The target was an SprT-like domain-containing protein from Synergistes jonesii. The site combined a helical surface, where hydrophobic side chains lay among charged ones, with neighboring loops. The binder was a helical miniprotein of 76 residues. Every structure and binding effect described here came from computation rather than experiment.

Target sequence: MPKGGERVQSLKEICEEWAPRLGLAHWEIAVRWADEKDLEEMTPWAESDVKFKPCAEKAVIRVKREGDYKQLDRSERHDVEAIVVHELLHLVFSHFTYGEDDGIKDSLFDIGIDRIAKCLVKLKNCPCGDGKGGEKQ

Starting binder sequence: GKMQEILDILKREGEMSEVELNERLYEAMMAQFTLKELDELADFLMEQDLSPDAKRIFGPVLFSAMRKKAKLEAQQ

Predicted complex (target, then binder):
Amino acid sequence: MPKGGERVQSLKEICEEWAPRLGLAHWEIAVRWADEKDLEEMTPWAESDVKFKPCAEKAVIRVKREGDYKQLDRSERHDVEAIVVHELLHLVFSHFTYGEDDGIKDSLFDIGIDRIAKCLVKLKNCPCGDGKGGEKQ
Amino acid sequence: GKMQEILDILKREGEMSEVELNERLYEAMMAQFTLKELDELADFLMEQDLSPDAKRIFGPVLFSAMRKKAKLEAQQ
Repeated sequence: MPKGGERVQSLKEICEEWAPRLGLAHWEIAVRWADEKDLEEMTPWAESDVKFKPCAEKAVIRVKREGDYKQLDRSERHDVEAIVVHELLHLVFSHFTYGEDDGIKDSLFDIGIDRIAKCLVKLKNCPCGDGKGGEKQ
Repeated sequence: GKMQEILDILKREGEMSEVELNERLYEAMMAQFTLKELDELADFLMEQDLSPDAKRIFGPVLFSAMRKKAKLEAQQ
């Protein structure tokens, strides 16, 4: 746990903090920055993705670096912690979404997951826990 | 054109529910756009003056349409 100030967490540190909090401690989760080959596979507009096998409880999260994706909302910051939590939430709900082929349901679900991810990260980083006042991130 | 149709739907964001907006956008994207054209649509929409709520919805819908189109092309 950080004790004396703000520092940038690695992808592994973020995943190790959040996976147990989200009930995923028994999953085998690899998390990495997207390399050149990853970027060729991923859509240009996506910040990240996750591939998982629910039966094996194994997953790989790939996260793009800032500048490696086309950002649809230029007002948003590249919040790596929120990105990783978003992908972890896909694993939390994997039993509901496994095999889902309905694009409308897929999109609506992703919107909801993103709201939860941003809320959770905001609550963790708020010193008073009330969510009032300005955000620095 | 079909890009203007998408923009018109997005401009009515406050007039319908999030679910209804998502359904209209997705169906229009799937019916009228190829995968390459969806990428061009994203570029077009980035240049438009859209509300924050519209931007928050349009991105996930676009990604869902792109994933479905890519999956269908891979099955050929």

At the start, the binder's helix 2 lay against target I104 and L108, and its helix 3 met the target's loop residues W45, K70 and L72. Helix 4 spanned both regions, touching target W45, L72 and I111 and forming salt bridges with target D101 and D106. Each variant was built on the running best, initially this starting design, and compared with it. Edits always refer to binder residues.

Together, A42G and F63M seemed to enhance predicted affinity greatly. In helix 3, binder A42 had rested against target W45, which glycine only grazed. In helix 4, methionine kept the phenylalanine's contacts with target W45 and A46 but gave up L72, and binder L62 now reached W45 too. Removing a methyl group and replacing a rigid ring with a flexible chain may have let the helices settle around the tryptophan, although neither edit could be credited alone. Both were carried forward.

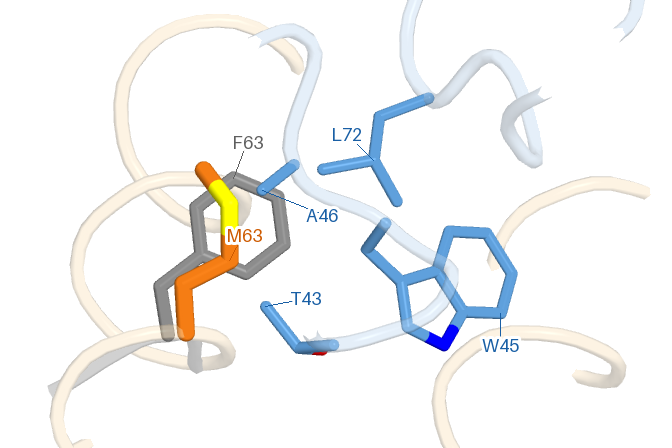
F63M near target T43, W45, A46 and L72, with the old side chain in gray, the new one in orange and target residues in blue. Dashes in these pictures mark polar contacts in a single prediction; some don't hold up in repeat predictions, and the text doesn't count them.

When N22V was introduced into the running best, modelled binding improved sharply. The asparagine in helix 2 had hydrogen-bonded to target S107 and touched L108. Valine gave up that bond and sat against both I104 and L108, a hydrophobic patch that probably suited it better than an amide. Target S107 found a new hydrogen-bond partner in binder S64, which released the backbone of target G103, while binder M46 gained contact with target Q71. N22V was kept.

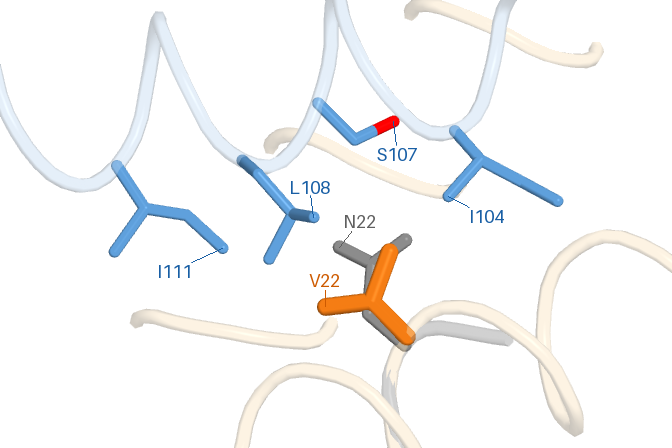
N22V beside target I104, S107, L108 and I111.

The short version for G42F: much worse predicted binding. Where glycine had only brushed target W45, phenylalanine pressed against W45, K70 and L72. Its neighbors in helix 3 paid for this: binder D39 lost its hydrogen bond to target W45 and its salt bridge to K70, and binder M46 came away from the tryptophan. The ring probably acted as a wedge, which illustrates why a residue's own new contacts must be weighed against those it displaces. Glycine stayed.

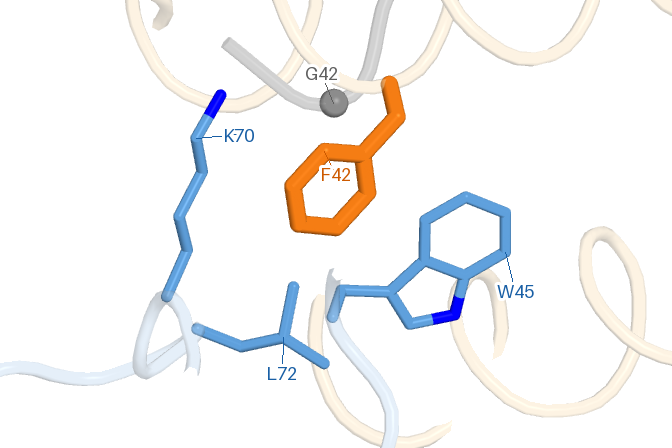
G42F with target W45, K70 and L72.

In models of the complex, the S64N variant bound about as favorably as the running best. The serine in helix 4 had hydrogen-bonded to target S107. Asparagine preserved that bond, added another to target D110 and leaned against D106. A polar group must give up bonds to water to make bonds across an interface, which may be why the additions brought no clear gain. The edit was not adopted.

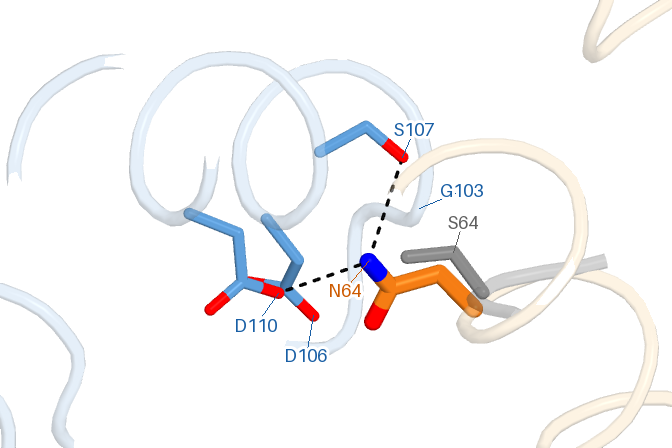
S64N among target G103, D106, S107 and D110.

R56W was predicted to impair binding. The arginine in helix 4 had made only glancing contact with target I111, whereas tryptophan lay against target R115. These contacts did not explain the decline, though a bulky aromatic ring may have been a poor match for this charged part of the site. R56 was retained.

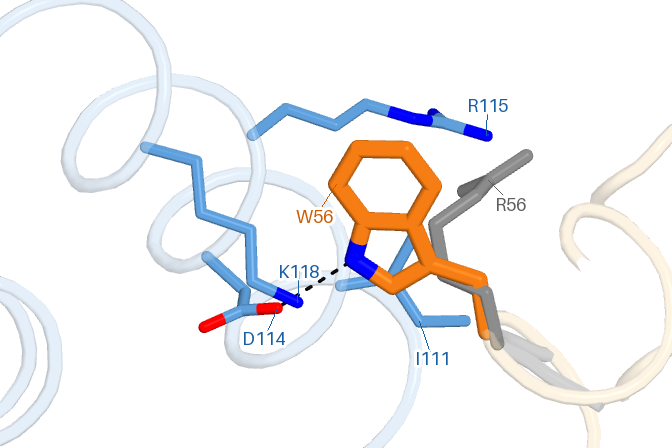
R56W near target I111, D114, R115 and K118.

D43A appeared to diminish computed affinity. The aspartate in helix 3 had formed a salt bridge with target K70, and alanine, short and uncharged, offered only a faint touch on target W45. The simplest reading was that the charge pair with this loop lysine had been useful and nothing replaced it. The running best kept D43.

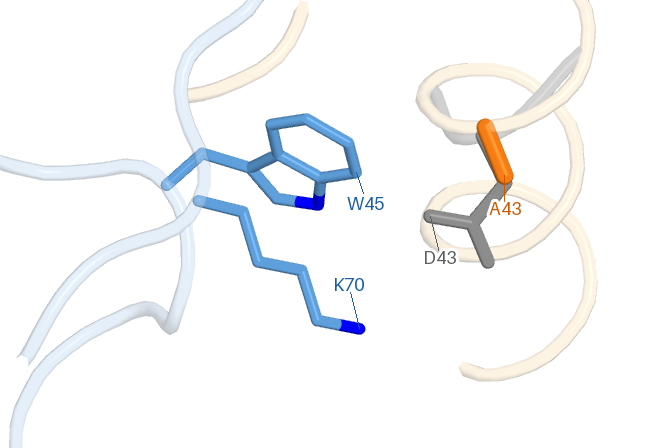
D43A alongside target W45 and K70.

When D39E was made in the running best, predicted binding declined. The aspartate, also in helix 3, had both hydrogen-bonded to target W45 and paired with K70. Glutamate carried the same charge but merely rested on W45, and binder M46 shifted from target Q71 to K70. The extra methylene probably put the carboxylate out of position for both partners, so even a conservative edit can be costly where geometry is tight. D39 remained.

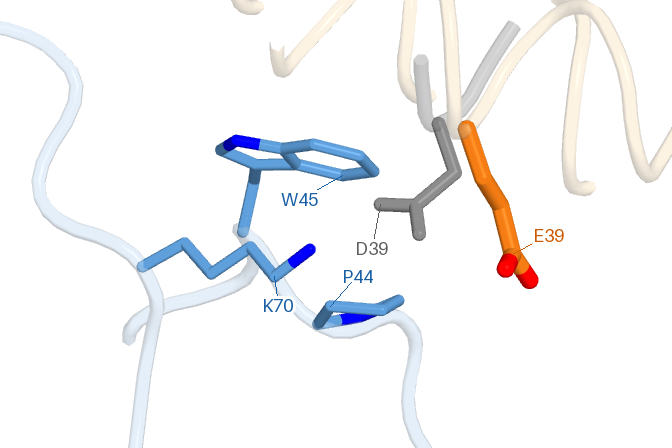
D39E next to target P44, W45 and K70.

For P60F, the short version was better predicted binding. Proline in helix 4 had touched target D110 and I111, and phenylalanine held both while extending to H86 and D114. Elsewhere, binder K55 gained a hydrogen bond to the backbone of target L72, and binder R56 and R67 formed salt bridges with target D114 and D110, respectively. The ring plausibly covered surface that proline could not reach, and restoring a backbone amide hydrogen may also have helped the helix sit well. P60F joined the running best.

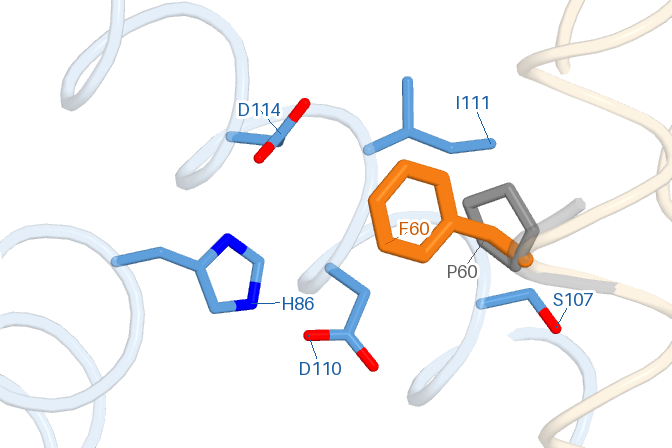
P60F with target H86, S107, D110, I111 and D114.

In the modelled complex, the variant carrying M46Q and F60K bound about as well as the running best. In helix 3, glutamine gave up methionine's contact with target W45, kept L72, and hydrogen-bonded to R74 and the backbone of Q71. At binder position 60, lysine lost target H86 but stayed against I111 and formed salt bridges with D110 and D114, while binder R67 lost its bridge to D110. Polar gains may have balanced lost packing, or one edit may have offset the other. Neither was carried forward.

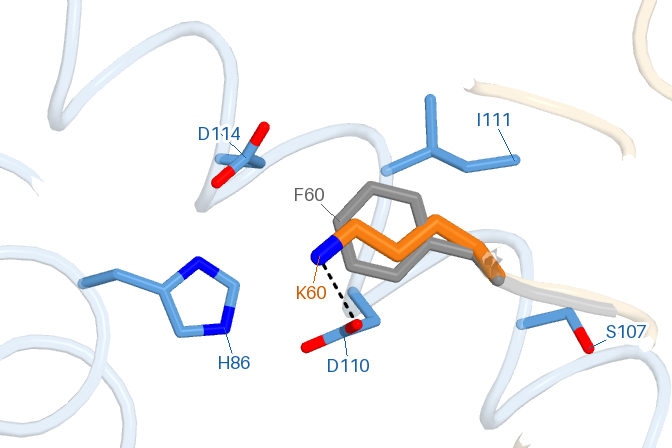
F60K facing target H86, S107, D110, I111 and D114.

V22L with K55E amounted to a large predicted impairment of binding. In helix 2, leucine touched target S107 and L108, abandoning valine's contact with I104. Binder I57 lost target I111 and binder F60 lost target H86, although binder S64 regained its bond to the backbone of target G103. In helix 4, glutamate lacked lysine's hydrogen bond to the backbone of target L72 and put a negative charge near target D73. Both a poorer fit and charge repulsion were plausible causes, and the pair was set aside.

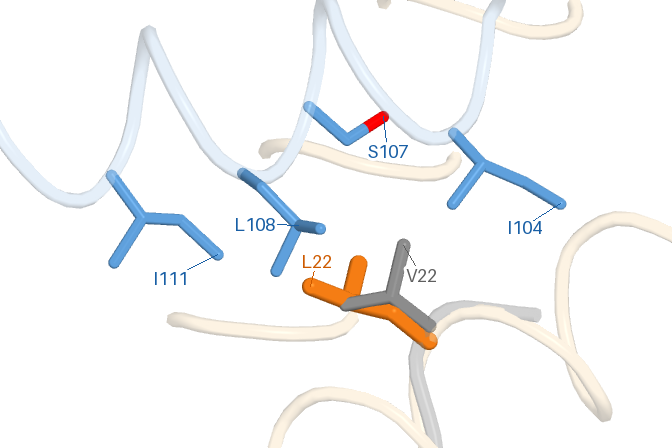
V22L against target I104, S107, L108 and I111.

V22I combined with E23D seemed to lower predicted affinity. Isoleucine kept valine's contacts with target I104 and L108 and added I111. Next to it in helix 2, aspartate touched target I104 as glutamate had. The contacts gave no clear reason for the decline. Isoleucine may have been slightly too large, or aspartate, a poorer helix former than glutamate, may have unsettled the helix. The running best was unchanged.

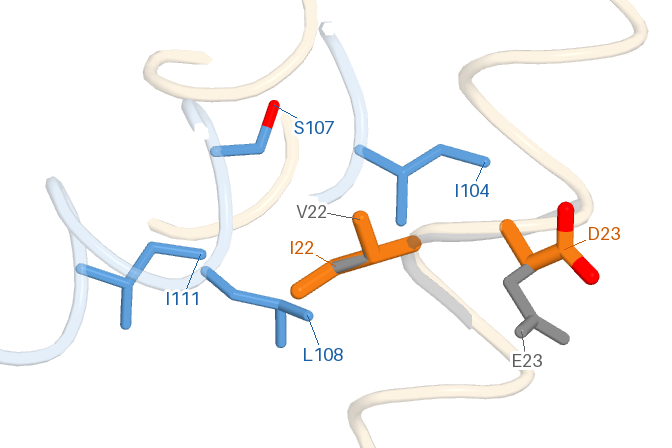
V22I and E23D near target I104, S107, L108 and I111.

When E23M and M63V were introduced, computed binding held roughly steady. Methionine at binder position 23 still met target I104, and valine at position 63 still met target W45 and A46. Binder K55 lost its hydrogen bond to the backbone of target L72, and binder R67 its salt bridge with target D110. The result suggested some latitude at both edited positions so long as the packing survived, though opposing effects could not be excluded. Neither edit was kept.

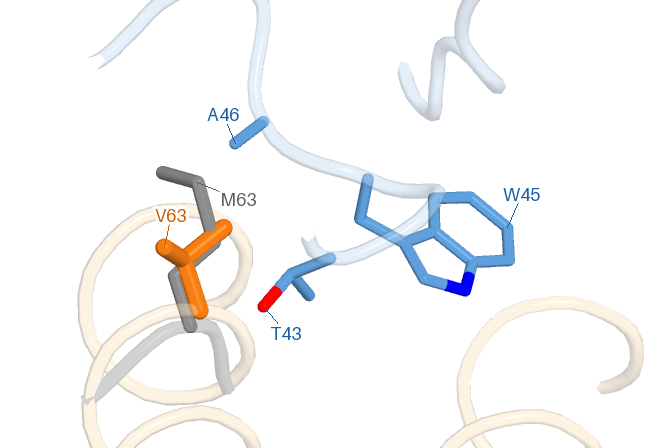
M63V beside target T43, W45 and A46.

The short version for V19W with G42V: binding was predicted to be far weaker. In helix 2, tryptophan added target I104 to the L108 contact that valine had made. At binder position 42, valine bore on target W45 more fully than glycine had, but binder M46 and M63 both lost that residue, and binder D39 lost its salt bridge to target K70. The resemblance to G42F pointed to crowding at position 42, although V19W could also have contributed. Both edits were dropped.

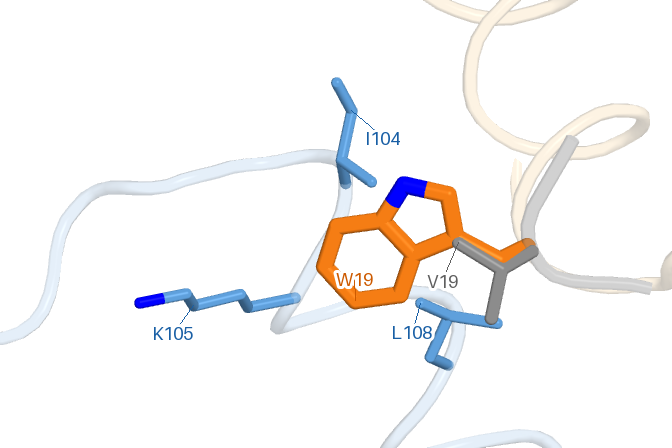
V19W with target I104, K105 and L108.

In models of the complex, the variant with E18A and V22L bound far less favorably than the running best. Binder E18, in helix 2, had formed a salt bridge with target R115, and alanine made no lasting contact. Leucine again traded target I104 for S107. Binder I57 and F60 again lost target I111 and H86, respectively, and binder K55 lost its bond to the backbone of target L72. The recurring losses in both V22L variants suggested that leucine disturbed the seating of helix 4, but its cost could not be separated from that of the missing salt bridge. E18 and V22 stayed.

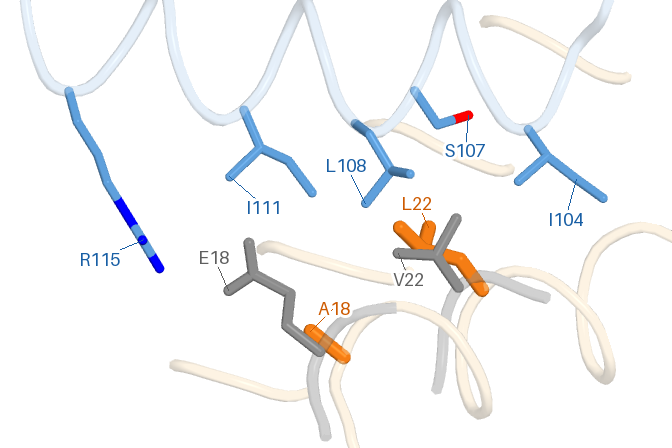
V22L and E18A with target I104, S107, L108, I111 and R115.

S64N, now tried on a running best that included F60, was a predicted wash for binding. As before, asparagine kept serine's hydrogen bond to target S107, touched D106 and bonded to D110. This time binder R67 lost its salt bridge to target D110, so the aspartate may simply have exchanged partners. Serine was retained.

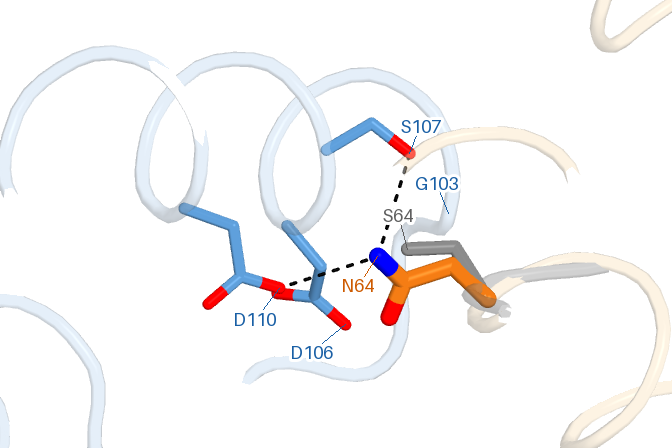
S64N near target G103, D106, S107 and D110.

E23W together with K55F appeared to reduce modelled affinity. Tryptophan in helix 2 touched target I104, as glutamate had, and found no new partner. Phenylalanine in helix 4 stayed against target L72 and D73 but could not make lysine's hydrogen bond to the L72 backbone. That bond had also vanished with E23M and M63V at no clear cost, so it was probably not the whole explanation. Removing a positive charge near target D73, or leaving large rings partly exposed, may have mattered too. The pair was not adopted.

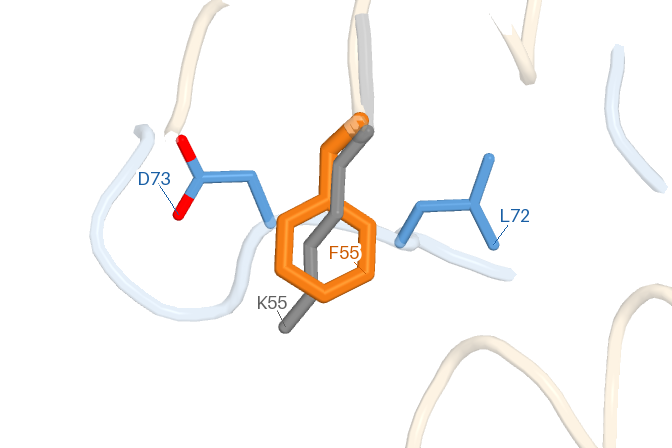
K55F alongside target L72 and D73.

The best design overall carried N22V, A42G, P60F and F63M. It was predicted to bind far better than the starting design, and its interface was modelled with confidence.

Final binder sequence: GKMQEILDILKREGEMSEVELVERLYEAMMAQFTLKELDELGDFLMEQDLSPDAKRIFGFVLMSAMRKKAKLEAQQ

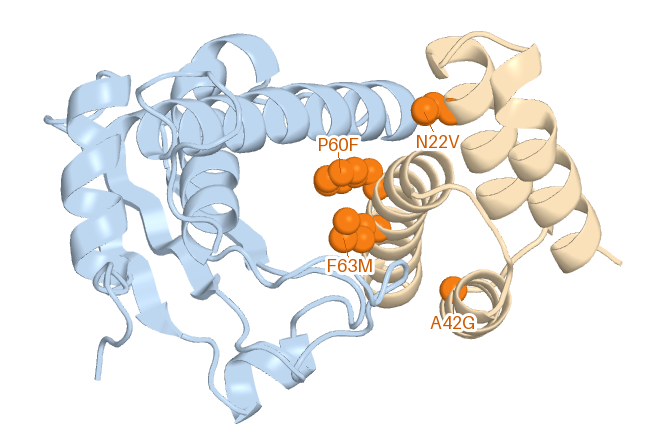
The whole final complex, with the target in pale blue, the binder in pale orange and the side chains that differ from the start as orange spheres.

On the target's helical surface, the predictions favored hydrophobic side chains of well-matched size. Binder position 22 did best with a compact valine against target I104 and L108. Leucine and isoleucine appeared only in poorer variants, though always with a second edit. Position 60 had room for phenylalanine, reaching from target I111 to H86, and a lysine paired with target D110 and D114 did about as well when accompanied by M46Q.

Around target W45, the predictions favored leaving space: glycine at binder position 42, with M46, L62, M63 and M66 supplying nonpolar contact. They also favored aspartates at binder positions 39 and 43 facing target K70, and arginine over tryptophan at position 56. Less direct evidence supported keeping binder E18 opposite target R115 and binder K55 near target D73, while position 64 accepted serine or asparagine as a partner for target S107. The changes to avoid, by these predictions, were bulk at position 42, a longer acid at 39, loss of the charge at 43, and larger side chains that gained contacts of their own by displacing those of their neighbors.